Researcher: The target is Large polyvalent protein associated domain-containing protein, from Bacteria.

Target sequence: MTTLTVGQYLTSSNNERASADQENAGLLTTATESNTTKLAAKNIRILLKKHFPGVKFSVRMRDYNALYVSWTDGPTKEAVEAITDKFEEGSVNSMEDIYEYNITGFHRVYGGVKYLFCSRDLTDALIAESIELLRKEYGETTIPADVTLEAYKSGALAGRGHDRFTWGLATQIRINAGKVDKSSR

Starting minibinder: DNEPVYRFRQRDDNFKNPPEVALTKKEVRELAERYKKHGYPRLELYDIFKYANKKYKEEGFPDLELISIN

Folding the sequences together gives this model.
């Protein structure tokens, strides 16, 4: 087991900061905060505004160690997470399925958070678009004309399409809707 | 031990009666034991939510929301 001195720790943090600063210098704040999660939230808002300037994001802190990032339509959840993931202080380990910390120099300089959750709300218009895209992809035999936004919302699609889709047609519509990018709109 | 403790569904206000997934009493106990073994004093709801989302993300079941705790 290796025990780091304060000097060895600061040297490692400086190396990671130098790497991170290639993209973040002058953009993100390094202001001292009493709570690293508040610093992370501030910098997340800066990055999201830079990458998705027309999109309104809510970044809310809970319990001093959790952040909820939410928006409507806009970029895909994957695109947002590609920006926000580096603020997470750890992740669920694939071997033990436990949360494992990986605190880096980036977190020390720009903030970090234990629990970060992204949530994308989808409008009726986007879901309707995903139905038409799905029909174009699979054809009208698989996705017939009675597969509509109204049918989706009413629950009429329950039980349909399980022979083609693991979770059924309605869930597949939601999955595909999540892949529709609206960040330019 | 196979009874559900945490039940989830797809998060979507427009989808009526989406399919449900669950974590069983056995799964939750085993997860808690692994957390304790690795020095965490308790399994928090945030940890359970992260675990469930990771488990079902690979199957294309996105954006879970919690329905109930038994």
């Amino acid at each position: 087991m290796t025990t780091l001195t304060v000097g060895q720790y600061l040297t490692s943090s400086n190396n990671e900061r130098a790497s991170a600063d290639q993209e973040n210098a002058g953009l993100l704040t390094t202001a001292t905060e009493s709570n690293t999660t508040k610093l992370a939230a501030k910098n997340i808002r800066i990055l999201l505004k830079k990458h998705f300037p027309g999109v309104k994001f809510s970044v809310r802190m809970r319990d001093y160690n959790a952040l909820y990032v939410s928006w409507t339509d806009g970029p895909t959840k994957e695109a947002v997470e590609a920006i926000t993931d580096k603020f997470e202080e750890g992740s669920v380990n694939s071997m033990e399925d436990i949360y494992e910390y990986n605190i880096t120099g980036f977190h020390r300089v720009y903030g970090g958070v234990k629990y970060l959750f992204c949530s994308r709300d989808l409008t009726d218009a986007l879901i309707a678009e995903s139905i038409e895209l799905l029909r174009k992809e699979y054809g009208e035999t698989t996705i017939p004309a009675d597969v509509t936004l109204e049918a989706y919302k009413s629950g009429a699609l329950a039980g349909r399409g399980h022979d083609r889709f693991t979770w059924g047609l309605a869930t597949q519509i939601r999955i595909n809707a999540g892949k529709v990018d609206k960040s330019s709109r | 031990d196979n009874e559900p403790v945490y039940r989830f569904r797809q998060r979507d206000d427009n989808f009526k009666n989406p399919p449900e997934v669950a974590l069983t009493k056995k799964e939750v106990r085993e997860l808690a034991e692994r957390y304790k073994k690795h020095g965490y004093p308790r399994l928090e709801l945030y940890d359970i939510f992260k675990y469930a989302n990771k488990k079902y993300k690979e199957e294309g079941f996105p954006d879970l929301e919690l329905i109930s705790i038994n």

Modeller: All structures and binding outcomes here are computed, not measured.

Researcher: What does Y46Q do in the binder's second helix?

Modeller: Predicted binding stays about the same. Y46 hydrogen-bonds to target D63 and rests against it, A66, Y115 and F117. Glutamine keeps only the contacts with the two aromatic rings, which may be the ones that matter. The starting design remains the reference, our best so far.

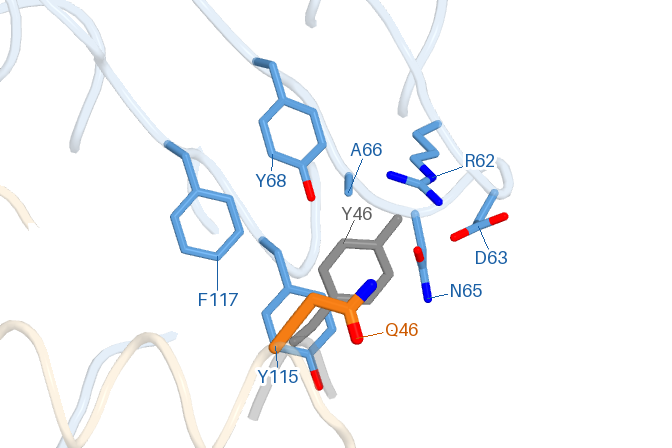
Y46Q near target D63, A66, Y115 and F117, with the old side chain gray, the new one orange and target residues blue. The close-ups each come from a single predicted structure, whose polar contacts are dashed; some don't hold up in repeat predictions, and the text doesn't count them.

Researcher: And R11D/L31Y, in a loop and the first helix?

Modeller: The modelled interaction gets weaker. Aspartate loses R11's hydrogen bond to target S119 and salt bridge with D121. Y31 adds target I98 to the D97 contact that leucine makes. Replacing a positive charge near an acid is a plausible cost, though the swaps aren't separated.

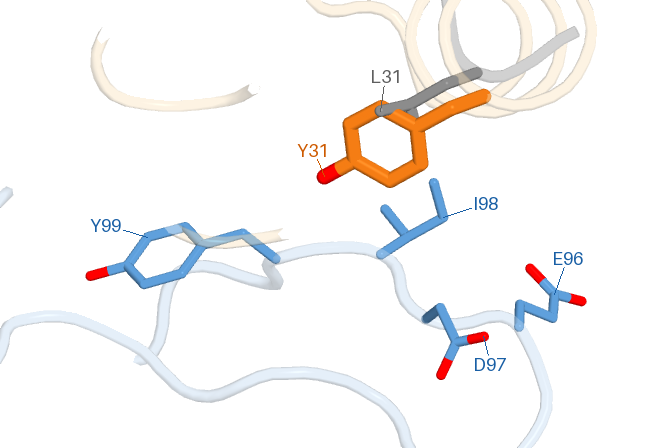
L31Y beside target D97 and I98.

Researcher: What about K50R/D63F, in the second helix and the following loop?

Modeller: That variant is predicted to bind far more weakly. In the reference, K50 pairs with target E88, lies against Y115 and F117, and hydrogen-bonds to the L116 backbone. Binder D63 forms salt bridges with target K77 and R174. The variant cannot be placed reliably, so its contacts are unknown.

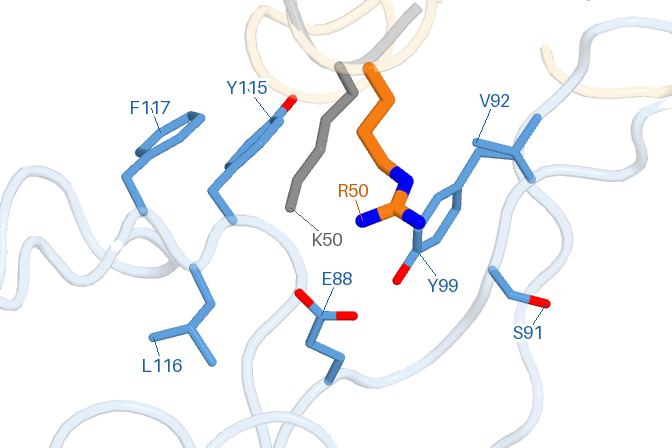
K50R with target E88, Y115, L116 and F117.

Researcher: How does R34V/D63L fare?

Modeller: The modelled interaction gets much weaker, with no trustworthy bound arrangement. Valine cannot reproduce the hydrogen bond from R34, in the first helix, to the target's E96 backbone, and leucine cannot form salt bridges. This step and the previous one both remove binder D63, which implicates it without isolating it.

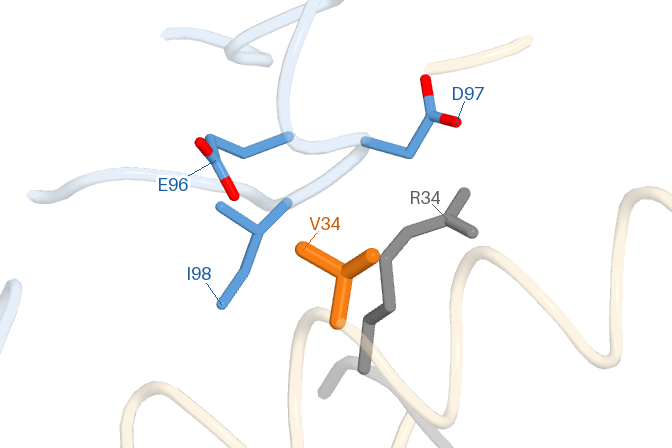
R34V near target E96, D97 and I98.

Researcher: And the loop swaps F15N/D63P?

Modeller: Predicted binding is weaker. F15 lies against target Y152, A170 and T171, whereas the smaller, polar asparagine keeps only Y152. Proline touches target K77 but loses the salt bridges to it and R174. Either lost packing or lost charge could be responsible.

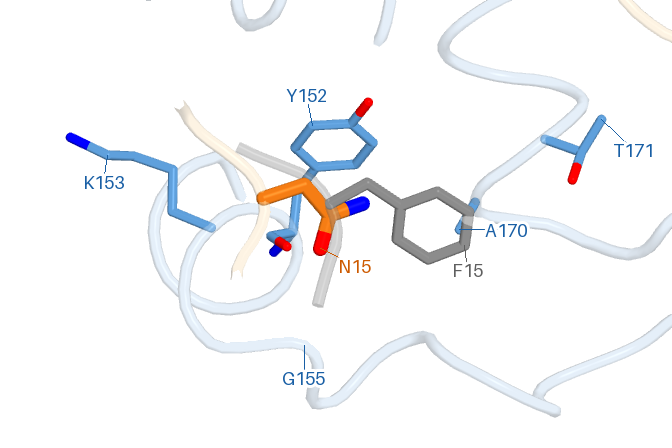
F15N beside target Y152, A170 and T171.

Researcher: What happens with K50F/F61Q?

Modeller: It is predicted to bind much more weakly, and its position on the target is uncertain. Phenylalanine lacks the amino group that links K50 to target E88 and L116. Glutamine removes the loop's aromatic ring that sits against target W167 and T171. Both changes may contribute.

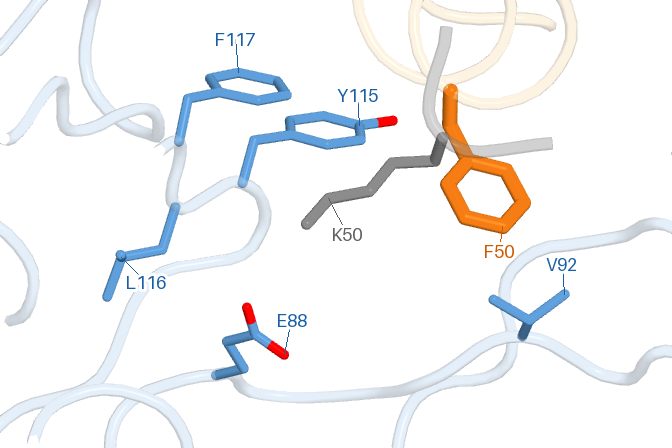
K50F with target E88, Y115, L116 and F117.

Researcher: What about H38E/Y46H, one in each helix?

Modeller: The pair weakens the modelled interaction. H38 rests against target E96 and I98; glutamate keeps I98 but brings a negative charge close to E96. H46 retains tyrosine's packing and hydrogen-bonds to target Y68 instead of target D63. Since position 46 also tolerates glutamine, repulsion at 38 is the likelier explanation.

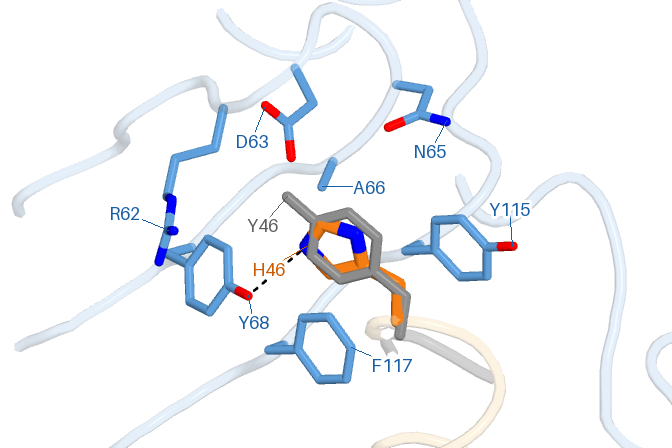
Y46H among target D63, Y68, Y115 and F117.

Researcher: And F61R alone?

Modeller: It is predicted to bind more weakly. Arginine stays against target W167 but loses T171. Binder V21 also leaves W167, and binder D63 loses its salt bridge with target R174. A positive side chain may unsettle this loop, so close to the target's own arginine.

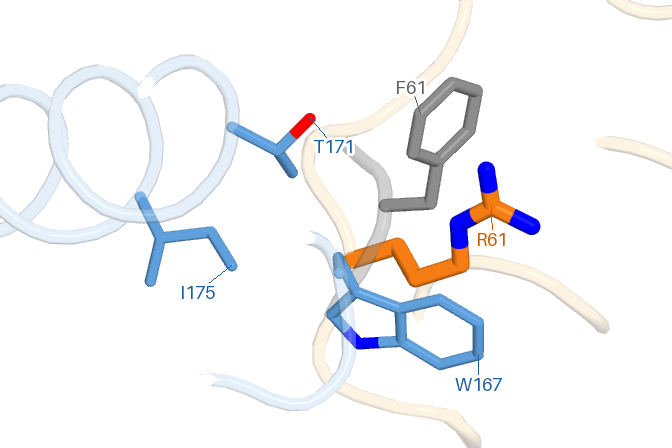
F61R near target W167 and T171.

Researcher: What does F15M do?

Modeller: This variant is predicted to bind more tightly and becomes the reference. Methionine keeps target Y152 and A170 but gives up T171, which now hydrogen-bonds to binder Q10. Target R174 gains a backbone hydrogen bond from binder R11 while losing its salt bridge with binder D12. A flexible, nonpolar side chain may let the loop settle better.

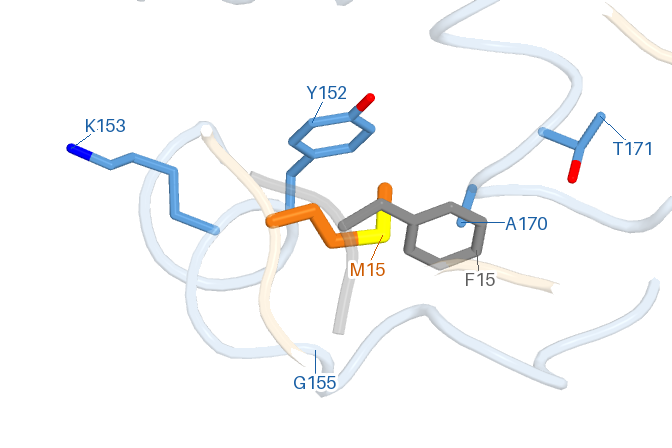
F15M beside target Y152, A170 and T171.

Researcher: How about P19I/V21W, in that loop and the second strand?

Modeller: The modelled interaction gets weaker. Isoleucine, like proline, only grazes the target, and tryptophan meets target W167 as valine does. Binder Y56, however, loses its contact with W167. Crowding by the larger ring or loss of proline's rigidity could explain it.

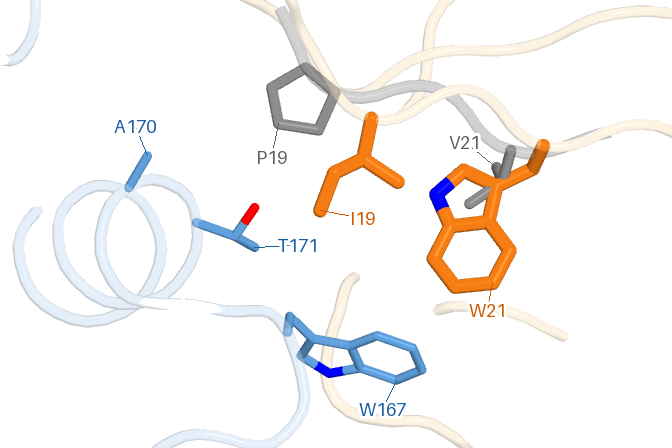
P19I/V21W near target W167, A170 and T171.

Researcher: And the loop neighbours D13K/N14V?

Modeller: Together they make the modelled interaction stronger, and both join F15M in the reference. Lysine turns a like-charge encounter with target D121 into a salt bridge. Valine trades asparagine's hydrogen bonds to target D124 and the L122 backbone for packing against T123, D124, I127, Y152 and K153. Both look favorable, but neither is tested alone.

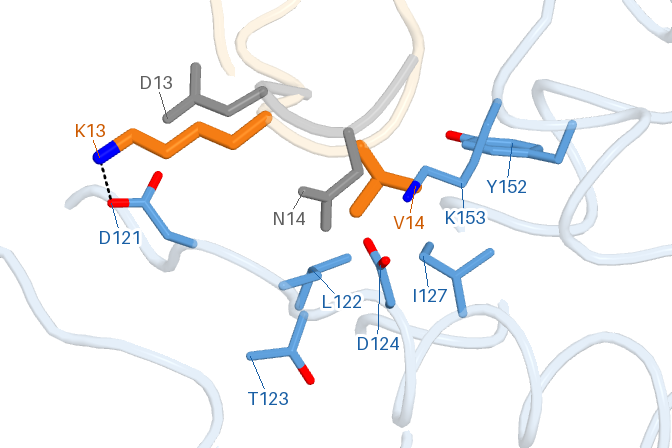
D13K/N14V with target D121, D124, I127 and Y152.

Researcher: What follows from K13T/E58Q?

Modeller: Predicted binding hardly changes, so the reference stays. Threonine replaces the salt bridge to target D121 with a hydrogen bond to the L122 backbone. Position 58, in the second helix, only skims target W167 either way. Perhaps avoiding an acid at 13 matters more than having a positive charge.

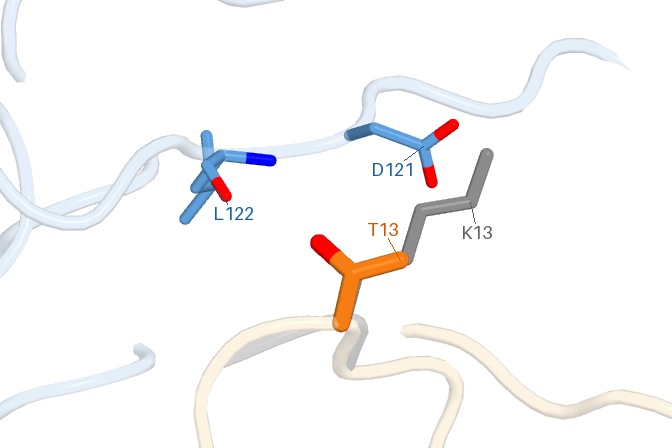
K13T beside target D121 and L122.

Researcher: And R11K?

Modeller: The modelled interaction is about as strong, and the reference keeps arginine. Lysine preserves the salt bridge with target D121 and hydrogen-bonds to S119, which arginine rests against. Either positive residue seems to serve.

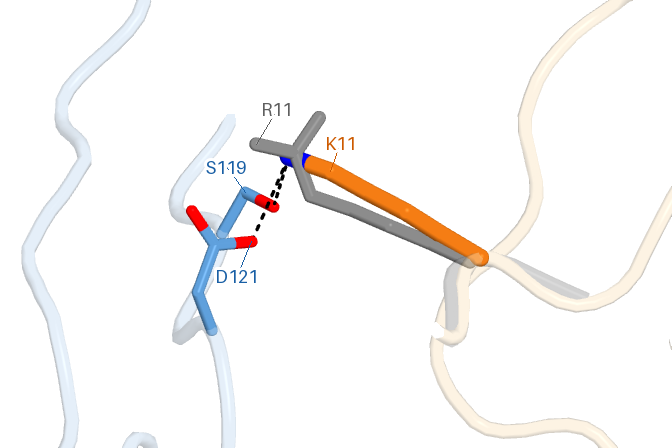
R11K beside target S119 and D121.

Researcher: What about F61Y/P62D, in the loop after the second helix?

Modeller: The design is predicted to bind more tightly, and both swaps enter the reference. Aspartate keeps proline's backbone hydrogen bond to target K77, adding a salt bridge with R174 and contact with I175. Binder D12 loses its own bridge to R174, regained with D13K/N14V. Position 61 now makes little contact with either ring, so the new acid is the likelier contributor, though that is an inference.

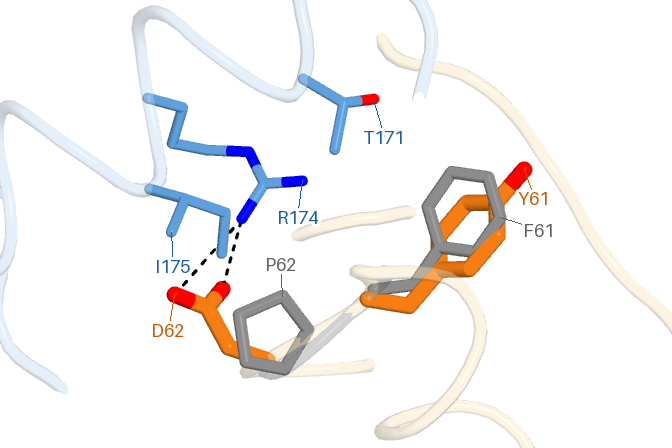
F61Y/P62D near target T171, R174 and I175.

Researcher: How does D62S/D63P compare?

Modeller: Predicted binding weakens. Serine largely loses D62's contacts with target K77, R174 and I175. Proline loses the hydrogen bond that binder D63 now makes to target S119. Binder D12 pairs with R174 again, apparently without making up for the two missing acids.

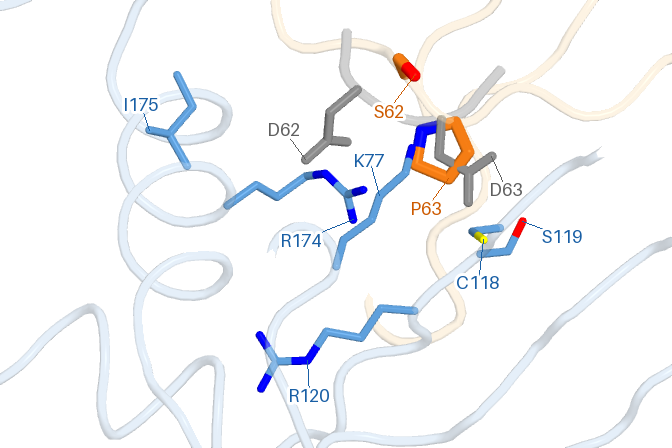
D62S/D63P with target K77, S119, R174 and I175.

Researcher: And Q10I/E58L?

Modeller: There is little change in the modelled interaction, and neither swap is kept. In the first strand, isoleucine lies against target R174 as glutamine does. Position 58 loses the backbone hydrogen bond to target W167 that it has in this reference. Binder D62 shifts its salt bridge from target R174 to K77, suggesting that either partner can serve.

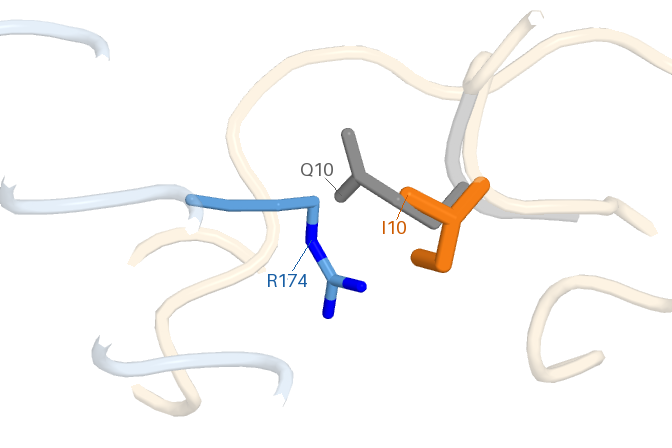
Q10I beside target R174.

Researcher: What does the loop swap D12A do?

Modeller: It leaves predicted binding about level, so the reference stands. Alanine gives up the hydrogen bond and packing with target Y152, and binder V14 loses target I127 and K153. New contacts may compensate, including a salt bridge between binder D62 and target K77.

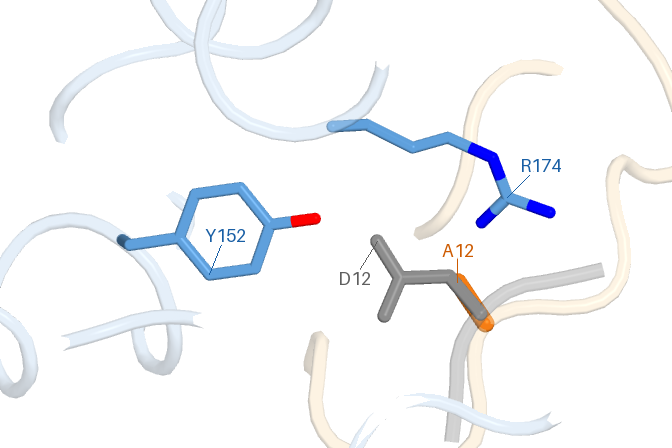
D12A near target Y152 and R174.

Researcher: And H38R/D62E?

Modeller: The modelled strength is much the same, and neither swap is carried forward. Arginine keeps histidine's packing and adds salt bridges with target E96 and E100. Glutamate still pairs with target R174 but loses I175 and the backbone hydrogen bond to K77. Gains and losses may cancel, or both may be small.

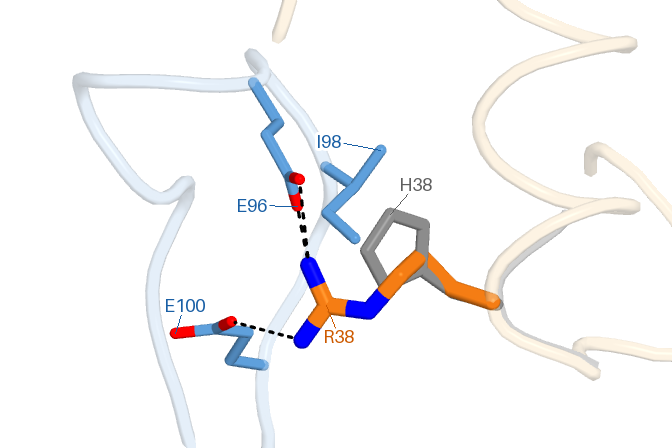
H38R with target E96, I98 and E100.

Researcher: Which design comes out best overall?

Modeller: The one carrying D13K/N14V/F15M/F61Y/P62D. It is predicted to bind far more tightly than the start, with a confidently modelled interface.

Final sequence: DNEPVYRFRQRDKVMKNPPEVALTKKEVRELAERYKKHGYPRLELYDIFKYANKKYKEEGYDDLELISIN

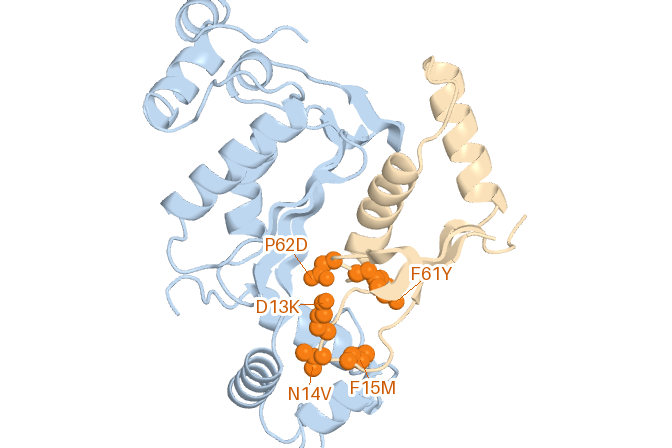
The whole final complex, with the target pale blue, the binder pale orange and side chains that differ from the start as orange spheres.

Researcher: So what does this target want from a binder?

Modeller: The predictions favor matched charges in the loops. That means arginine or lysine at binder 11 and lysine or threonine at 13, near target D121. It also means acids at binder 62 and 63, near target K77, R174 and S119. Nonpolar residues suit the patch around target Y152, with valine at binder 14 and methionine at 15.

The helices carry much of the remaining interface. Binder L31, R34, Y35 and H38 cover target E96 to Y99. Binder Y46, D47, F49 and K50 meet the target's Y115 and F117 rings, with K50 also reaching E88. Glutamine is tolerated at binder 46, as is alanine at 12.

On the binder, the predictions disfavor arginine at 61. They also argue against acids at 11 or 38, asparagine at 15, added bulk at 19 and 21, and replacing K50 or D63, although those warnings all rest on paired swaps.